Client: What surface does this nanobody cover on the ribonuclease P protein component of Xylella fastidiosa?

Target: MNSCKRFPRSARICLRSEYYVAFEQGRRYSSVLLRLHHLPTSGPVRLGLVVSRRVDIRAVNRNRIKRALREVMRQIAYKLVPGDYVVVVRQTAKDVSNAELSVALLSLLRRIGALPLAPIDNAMLPFFERNCSRK

Starting nanobody: EVQLVESGGGLVQTGGSLRLSCTASGSLLGLKLMGWYRQVPGTQYELVAGISSSGRTDYEDSVKGRFTISRDNAKNTLYLQMNSLKPEDTGMYYCAGFDRRLLIDSWGQGTQVTVSS

The predicted pose of the binder on its target:
Amino acid sequence: MNSCKRFPRSARICLRSEYYVAFEQGRRYSSVLLRLHHLPTSGPVRLGLVVSRRVDIRAVNRNRIKRALREVMRQIAYKLVPGDYVVVVRQTAKDVSNAELSVALLSLLRRIGALPLAPIDNAMLPFFERNCSRK
Amino acid sequence: EVQLVESGGGLVQTGGSLRLSCTASGSLLGLKLMGWYRQVPGTQYELVAGISSSGRTDYEDSVKGRFTISRDNAKNTLYLQMNSLKPEDTGMYYCAGFDRRLLIDSWGQGTQVTVSS
Repeated sequence: MNSCKRFPRSARICLRSEYYVAFEQGRRYSSVLLRLHHLPTSGPVRLGLVVSRRVDIRAVNRNRIKRALREVMRQIAYKLVPGDYVVVVRQTAKDVSNAELSVALLSLLRRIGALPLAPIDNAMLPFFERNCSRK
Repeated sequence: EVQLVESGGGLVQTGGSLRLSCTASGSLLGLKLMGWYRQVPGTQYELVAGISSSGRTDYEDSVKGRFTISRDNAKNTLYLQMNSLKPEDTGMYYCAGFDRRLLIDSWGQGTQVTVSS
């Protein structure tokens, strides 16, 4: 019944009001590429993405960014603390590769406490993030 | 290996201005992204502003319109111009740099900014 359970494909936040709740009540972490909001809930992991035209006016690039971030979440959702995750993409991300977007999102998920840190990942985190992980 | 040194912090009254500088001891050319972060003791670190190697910028909503980040690669220096300062801007300000892999970071020691009411 359970050994190969996958992240549900329909786990997207669809309602504008749900985005606002995550913005108002969720925990918040920012990096130079992304801002992450996490509203813990008893429900499943869900994902909302905000990639505005300020990042890139071309829909092709905005959709590339969305797909890269969705793929990261699809792969790791089973490890995440339940709740709503909203990722806001910053203008600095316009020309950042898919691999770089993946690293950035994973780093934020570890900082917010949604994903366990591994020993190798600890060695790769910024100095003050390691010193301040007890927040 | 790049070492970053912040300067320009201090005590200022509400409405005042400060300009922070972050000078690298080596080349900035390996740093794909740079930014300013701040922390009030007992709180989480907060992004203030970021800048890419191509010069694209982004700001925390609470500082947008008041702060300006800029980068001078020839001088190996990152700047943060802070205008219309508020007491909630008080904190330790850190310069950070990230290489193209986003795995190796450079951090400064911080410069204190205190805004009195």

Consultant: It covers a strand, nearby loops and a helical face, where hydrophobic and charged side chains mix. Numbering is sequential along each chain, not an antibody scheme. All structures and outcomes here are computed, with no experiment behind them.

Client: Should p.Arg56Ala be considered a downgrade from the starting design, our first parent?

Consultant: No, it is predicted to be essentially a lateral move. In CDR2, Arg56 hydrogen-bonds to the backbone of target Arg54, Val55 and Gln91, but lies against the target's similarly charged Lys94. Alanine gives up both the bonds and the repulsion, which may cancel out. The parent stays.

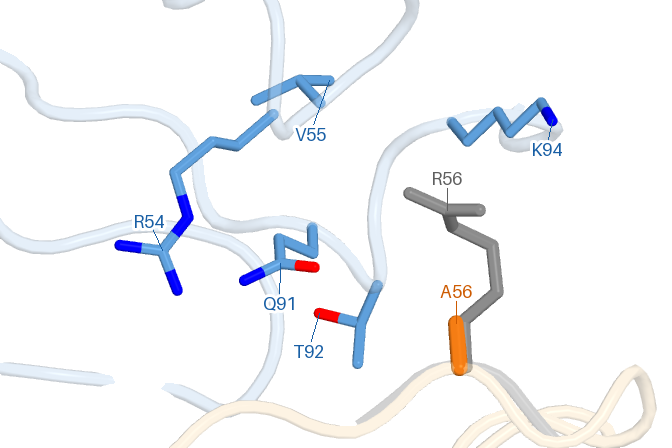
Binder p.Arg56Ala near target Arg54, Val55, Gln91 and Lys94, with the old side chain gray, the new orange and target residues blue. Dashes in these pictures mark polar contacts in a single prediction; some don't hold up in repeat predictions, and the text doesn't count them.

Client: How would you describe the impact of p.Tyr59His on binding?

Consultant: Positive, by prediction. The backbone of CDR2's Tyr59 hydrogen-bonds to target Arg90, whereas histidine only grazes that residue, so the contacts do not explain the gain. This candidate becomes the parent.

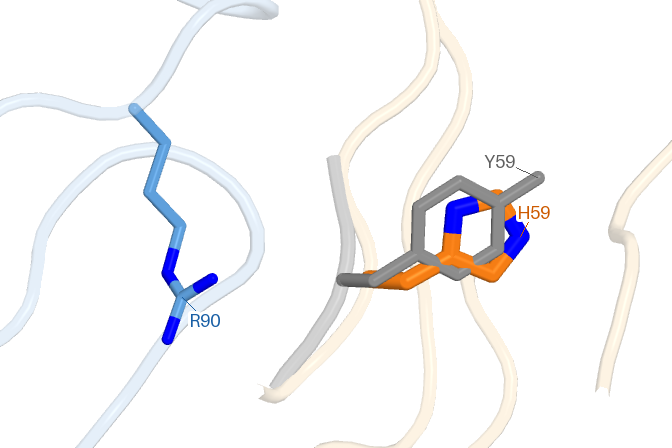
Binder p.Tyr59His beside target Arg90.

Client: Is p.Asp58Tyr better, worse or the same as the parent?

Consultant: Far worse, as modelled. Asp58 in CDR2 forms a salt bridge with target Arg90 and a hydrogen bond to the target's Gln91 backbone. With tyrosine, no reliable complex emerges, plausibly because a bulky neutral ring cannot replace that charge pairing. Asp58 stays.

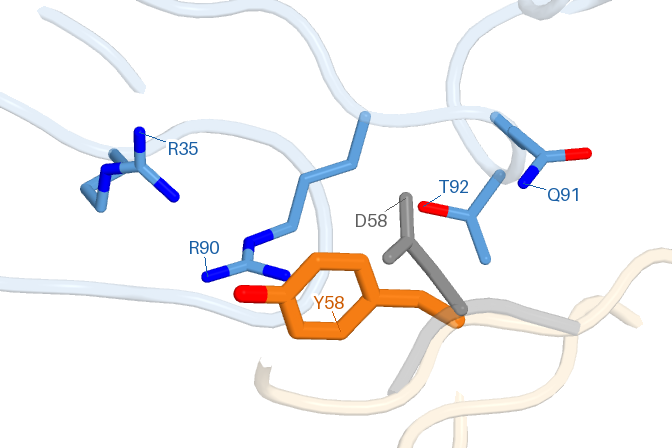
Binder p.Asp58Tyr overlaid on the parent's pose, near target Arg90 and Gln91.

Client: Tell me what p.Arg56Gln does to affinity.

Consultant: It leaves predicted affinity about unchanged. Glutamine still rests against target Lys94, without the repulsion, but the bonds to the target backbone disappear and the binder shifts. This looks like another even trade, and the parent stays.

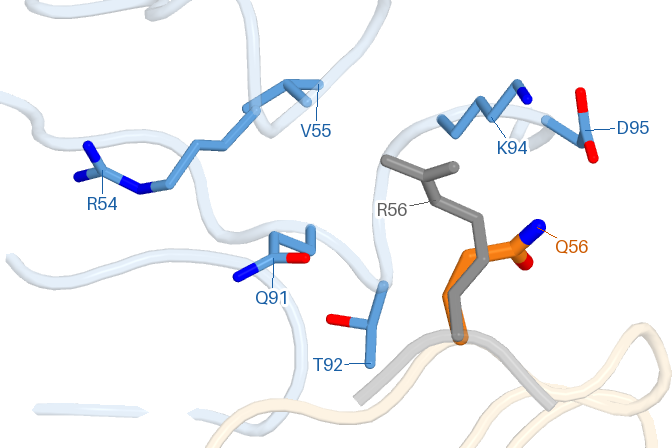
Binder p.Arg56Gln near target Arg54, Gln91 and Lys94.

Client: Does p.Arg56Phe make the binder less effective?

Consultant: Yes, it is expected to bind less well. Phenylalanine also touches target Lys94 and forfeits the backbone bonds, while framework Gln44 loses its hold on target Tyr29. Since alanine and glutamine are tolerated, the rigid ring is a likelier cause than the missing bonds. Arg56 stays.

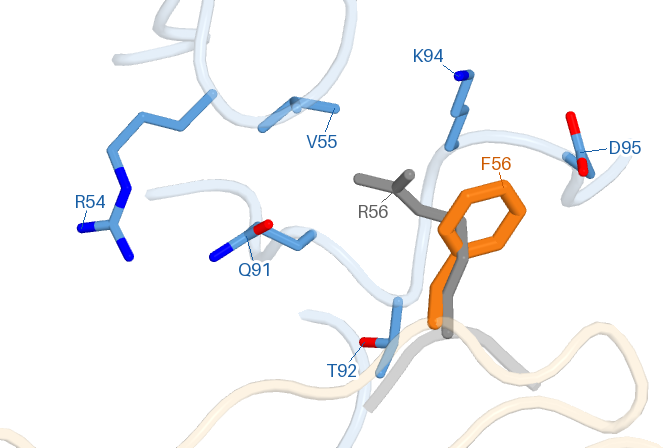
Binder p.Arg56Phe near target Arg54, Gln91 and Lys94.

Client: Evaluate the effect of p.Gly50Ala on affinity.

Consultant: Computed affinity decreases. Gly50 in CDR2 lightly brushes target Val32 and Thr92, and alanine's methyl group presses on that valine. More contact need not help: the surfaces may already sit too close to accommodate it comfortably. Glycine stays.

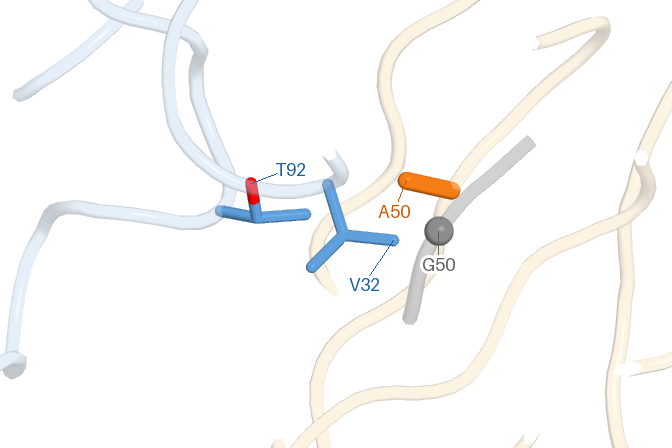
Binder p.Gly50Ala beside target Val32 and Thr92.

Client: Is p.Ser54Arg a downgrade from the parent?

Consultant: No, the prediction is a sideways step. Ser54 in CDR2 hardly reaches target Asp95, while arginine forms a salt bridge with it and the binder repositions. The cost of stripping water from the charges may offset their attraction. The mutation is not kept.

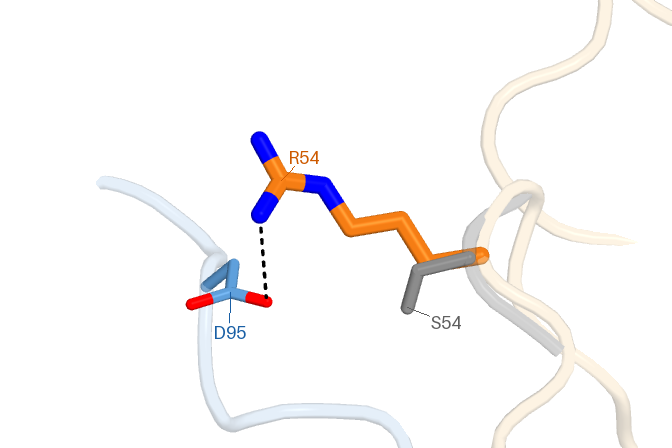
Binder p.Ser54Arg beside target Asp95.

Client: What impact does p.Gly50Phe + p.Ser54Asp have on binding?

Consultant: A strongly negative one is predicted. The parent's light CDR2 contacts with target Val32, Thr92 and Asp95 give way to no dependable arrangement at all. Phenylalanine may crowd the valine, and the two aspartates may repel, but their effects cannot be separated. Neither is kept.

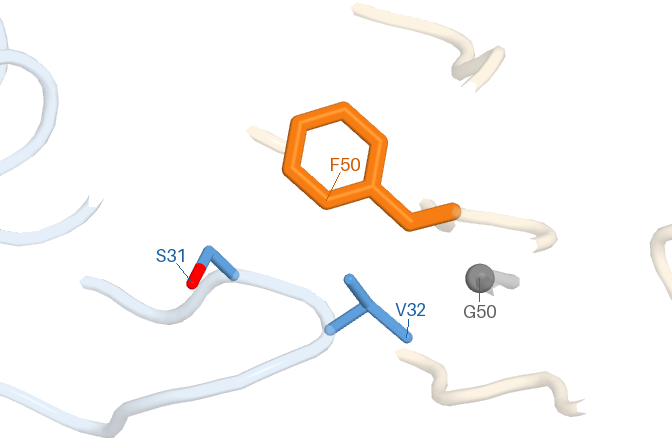
Binder p.Gly50Phe near target Ser31 and Val32.

Client: Does p.Ser52Tyr bind better, worse or the same?

Consultant: Much worse, by prediction. Ser52 in CDR2 just skims target Thr92, and the tyrosine candidate cannot be placed with confidence. There is probably too little room for a ring, and serine stays.

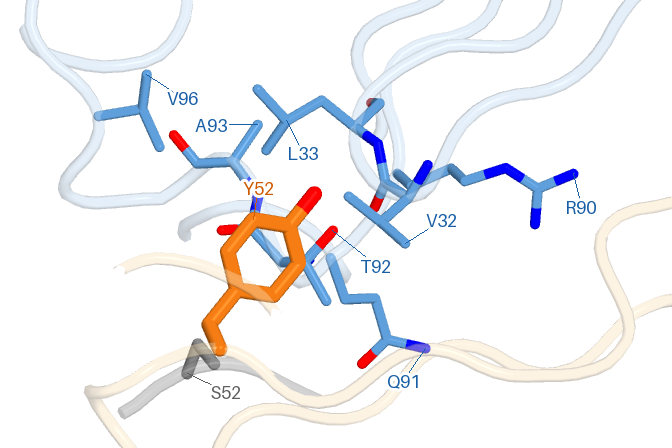
Binder p.Ser52Tyr overlaid on the parent's pose, near target Leu33, Thr92 and Val96.

Client: What does p.Leu33Ser do to affinity?

Consultant: It raises modelled affinity. The binder's Leu33, in CDR1, lies against target Val32 and Leu33. Serine keeps those contacts and hydrogen-bonds to target Glu100 through both side chain and backbone, so a small donor seems to suit this acidic neighbor. The binder also shifts, bringing CDR3's Phe98 against target Val103 and Ser107. This is the new parent.

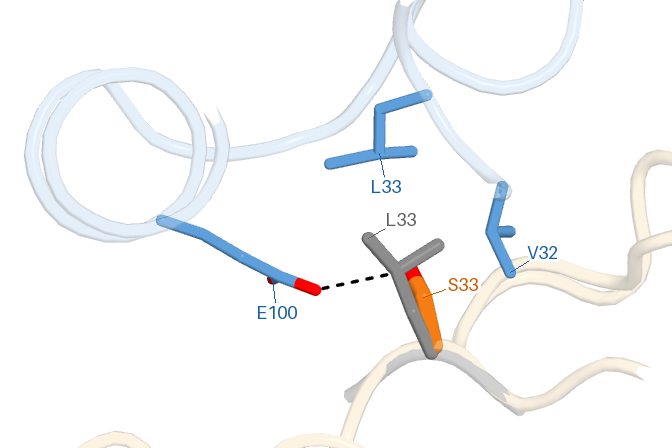
Binder p.Leu33Ser near target Val32, Leu33 and Glu100, with the old binder overlaid on the new pose.

Client: Does p.Leu103Phe render the binder less effective?

Consultant: No, it is predicted to be about equally effective. Leu103 in CDR3 touches target Val103, Ile120 and Leu125. Phenylalanine keeps only the valine among these, but preserves a backbone hydrogen bond to target Arg110. The lost packing apparently matters little, and the parent stays.

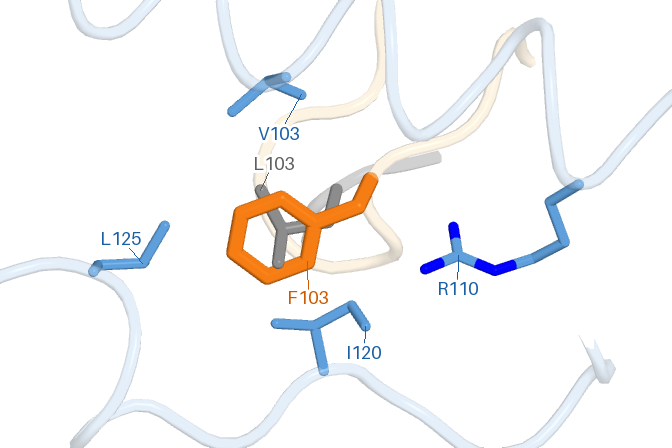
Binder p.Leu103Phe near target Val103, Arg110, Ile120 and Leu125.

Client: Evaluate how p.Asp105Glu affects affinity.

Consultant: Predicted affinity increases. Asp105 in CDR3 has a salt bridge to target Arg111, which the longer glutamate gives up, only brushing target Val103 and Ser107. The benefit may be indirect: framework Tyr37 gains packing and a hydrogen bond to the backbone at target Val32, and binder Phe98 meets target Glu100. The mutation is carried forward.

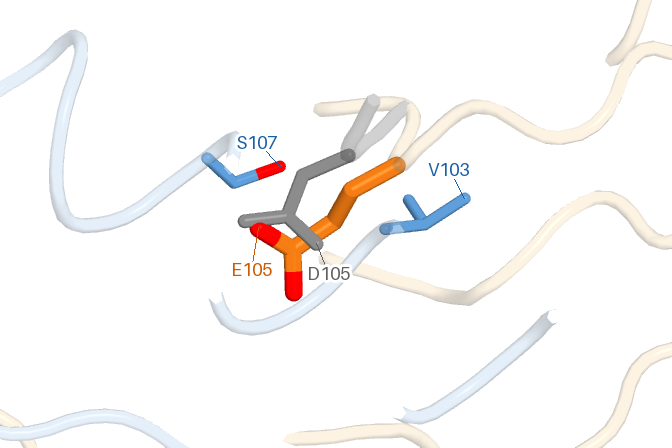
Binder p.Asp105Glu near target Val103 and Ser107, with the old binder overlaid on the new pose.

Client: Should we consider p.Arg100Val + p.Leu103Glu a downgrade?

Consultant: No, a predicted upgrade. In CDR3, Arg100 has no stable partner, whereas valine nestles against target Ala99 and Glu100. Binder position 103 makes only glancing contact as either leucine or glutamate. The pose moves, adding hydrogen bonds from binder Ser53 to target Glu100 and from binder Arg56 to target Gln91. A closer fit may explain the gain, though neither mutation can be credited alone. Both join the parent.

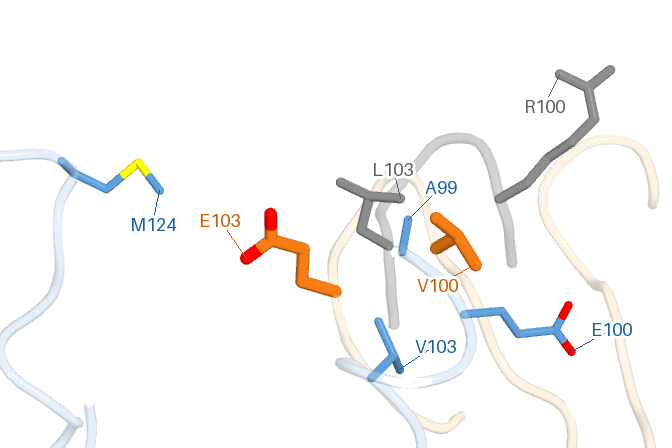
Binder p.Arg100Val + p.Leu103Glu near target Ala99, Glu100 and Val103.

Client: How would you describe the impact of p.Gly50Leu?

Consultant: Sharply negative, as computed. Gly50 still sits lightly against target Val32 and Thr92, and leucine yields no trustworthy binding geometry. As with alanine, crowding is the likely reason. The parent stays.

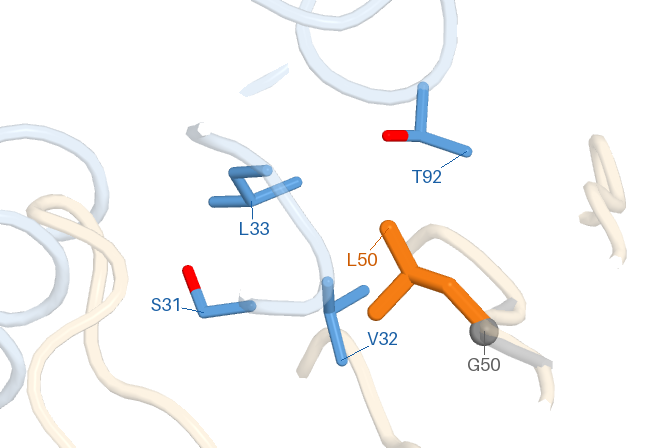
Binder p.Gly50Leu overlaid on the parent's pose, near target Val32 and Thr92.

Client: Is p.Ser33Tyr + p.Gly50Gln better, worse or the same?

Consultant: Far worse, by prediction, with no credible docking. Tyrosine may disrupt Ser33's hydrogen bonds to target Glu100, and glutamine may overfill the space by target Val32. Either could be responsible, and neither is kept.

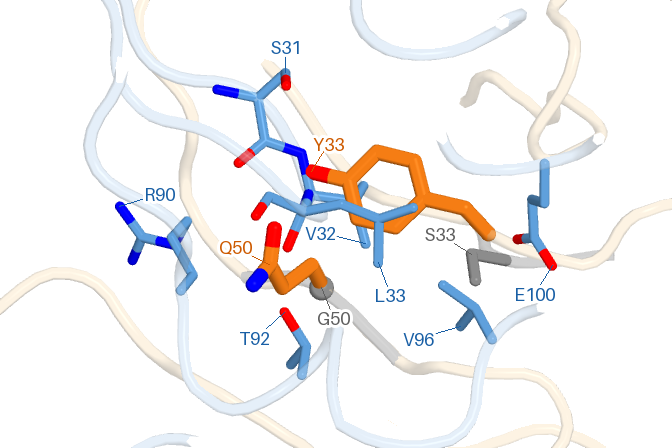
Binder p.Ser33Tyr + p.Gly50Gln overlaid on the parent's pose, near target Val32, Leu33, Thr92 and Glu100.

Client: Which candidate is best overall?

Consultant: The one carrying p.Leu33Ser + p.Tyr59His + p.Arg100Val + p.Leu103Glu + p.Asp105Glu. It is predicted to be far better than the start, with a confidently modelled interface.

Its sequence: EVQLVESGGGLVQTGGSLRLSCTASGSLLGLKSMGWYRQVPGTQYELVAGISSSGRTDHEDSVKGRFTISRDNAKNTLYLQMNSLKPEDTGMYYCAGFDVRLEIESWGQGTQVTVSS

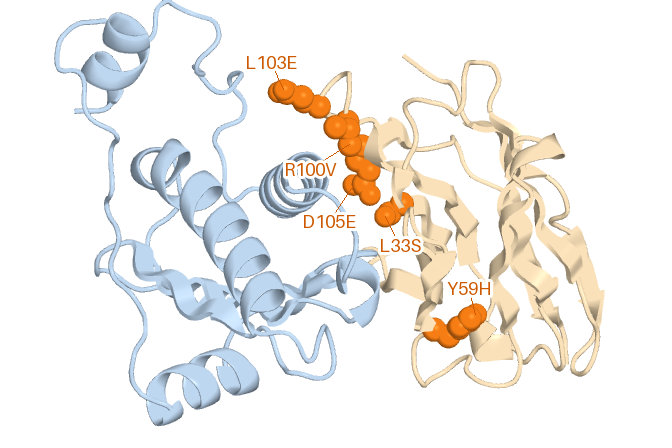
The final complex, with the target pale blue, the binder pale orange and side chains that differ from the start as orange spheres.

Client: What does this target want from a binder?

Consultant: The predictions favor hydrophobic packing bordered by polar partners. Binder Leu47 and Phe98 cover target Val32, Leu33 and Val103, while the binder's compact Val100 meets target Ala99. Small hydrogen-bond donors, binder Ser33 and Ser53, engage target Glu100, and the binder's acidic Asp58 and Glu60 pair with target Arg90. Binder His59 and Glu105 are favored for less obvious reasons.

On the binder, the predictions also favor keeping glycine at 50 and avoiding aromatic rings at 52, 56 and 58. Position 56 tolerates alanine or glutamine, and an extra salt bridge from 54 brings no expected gain.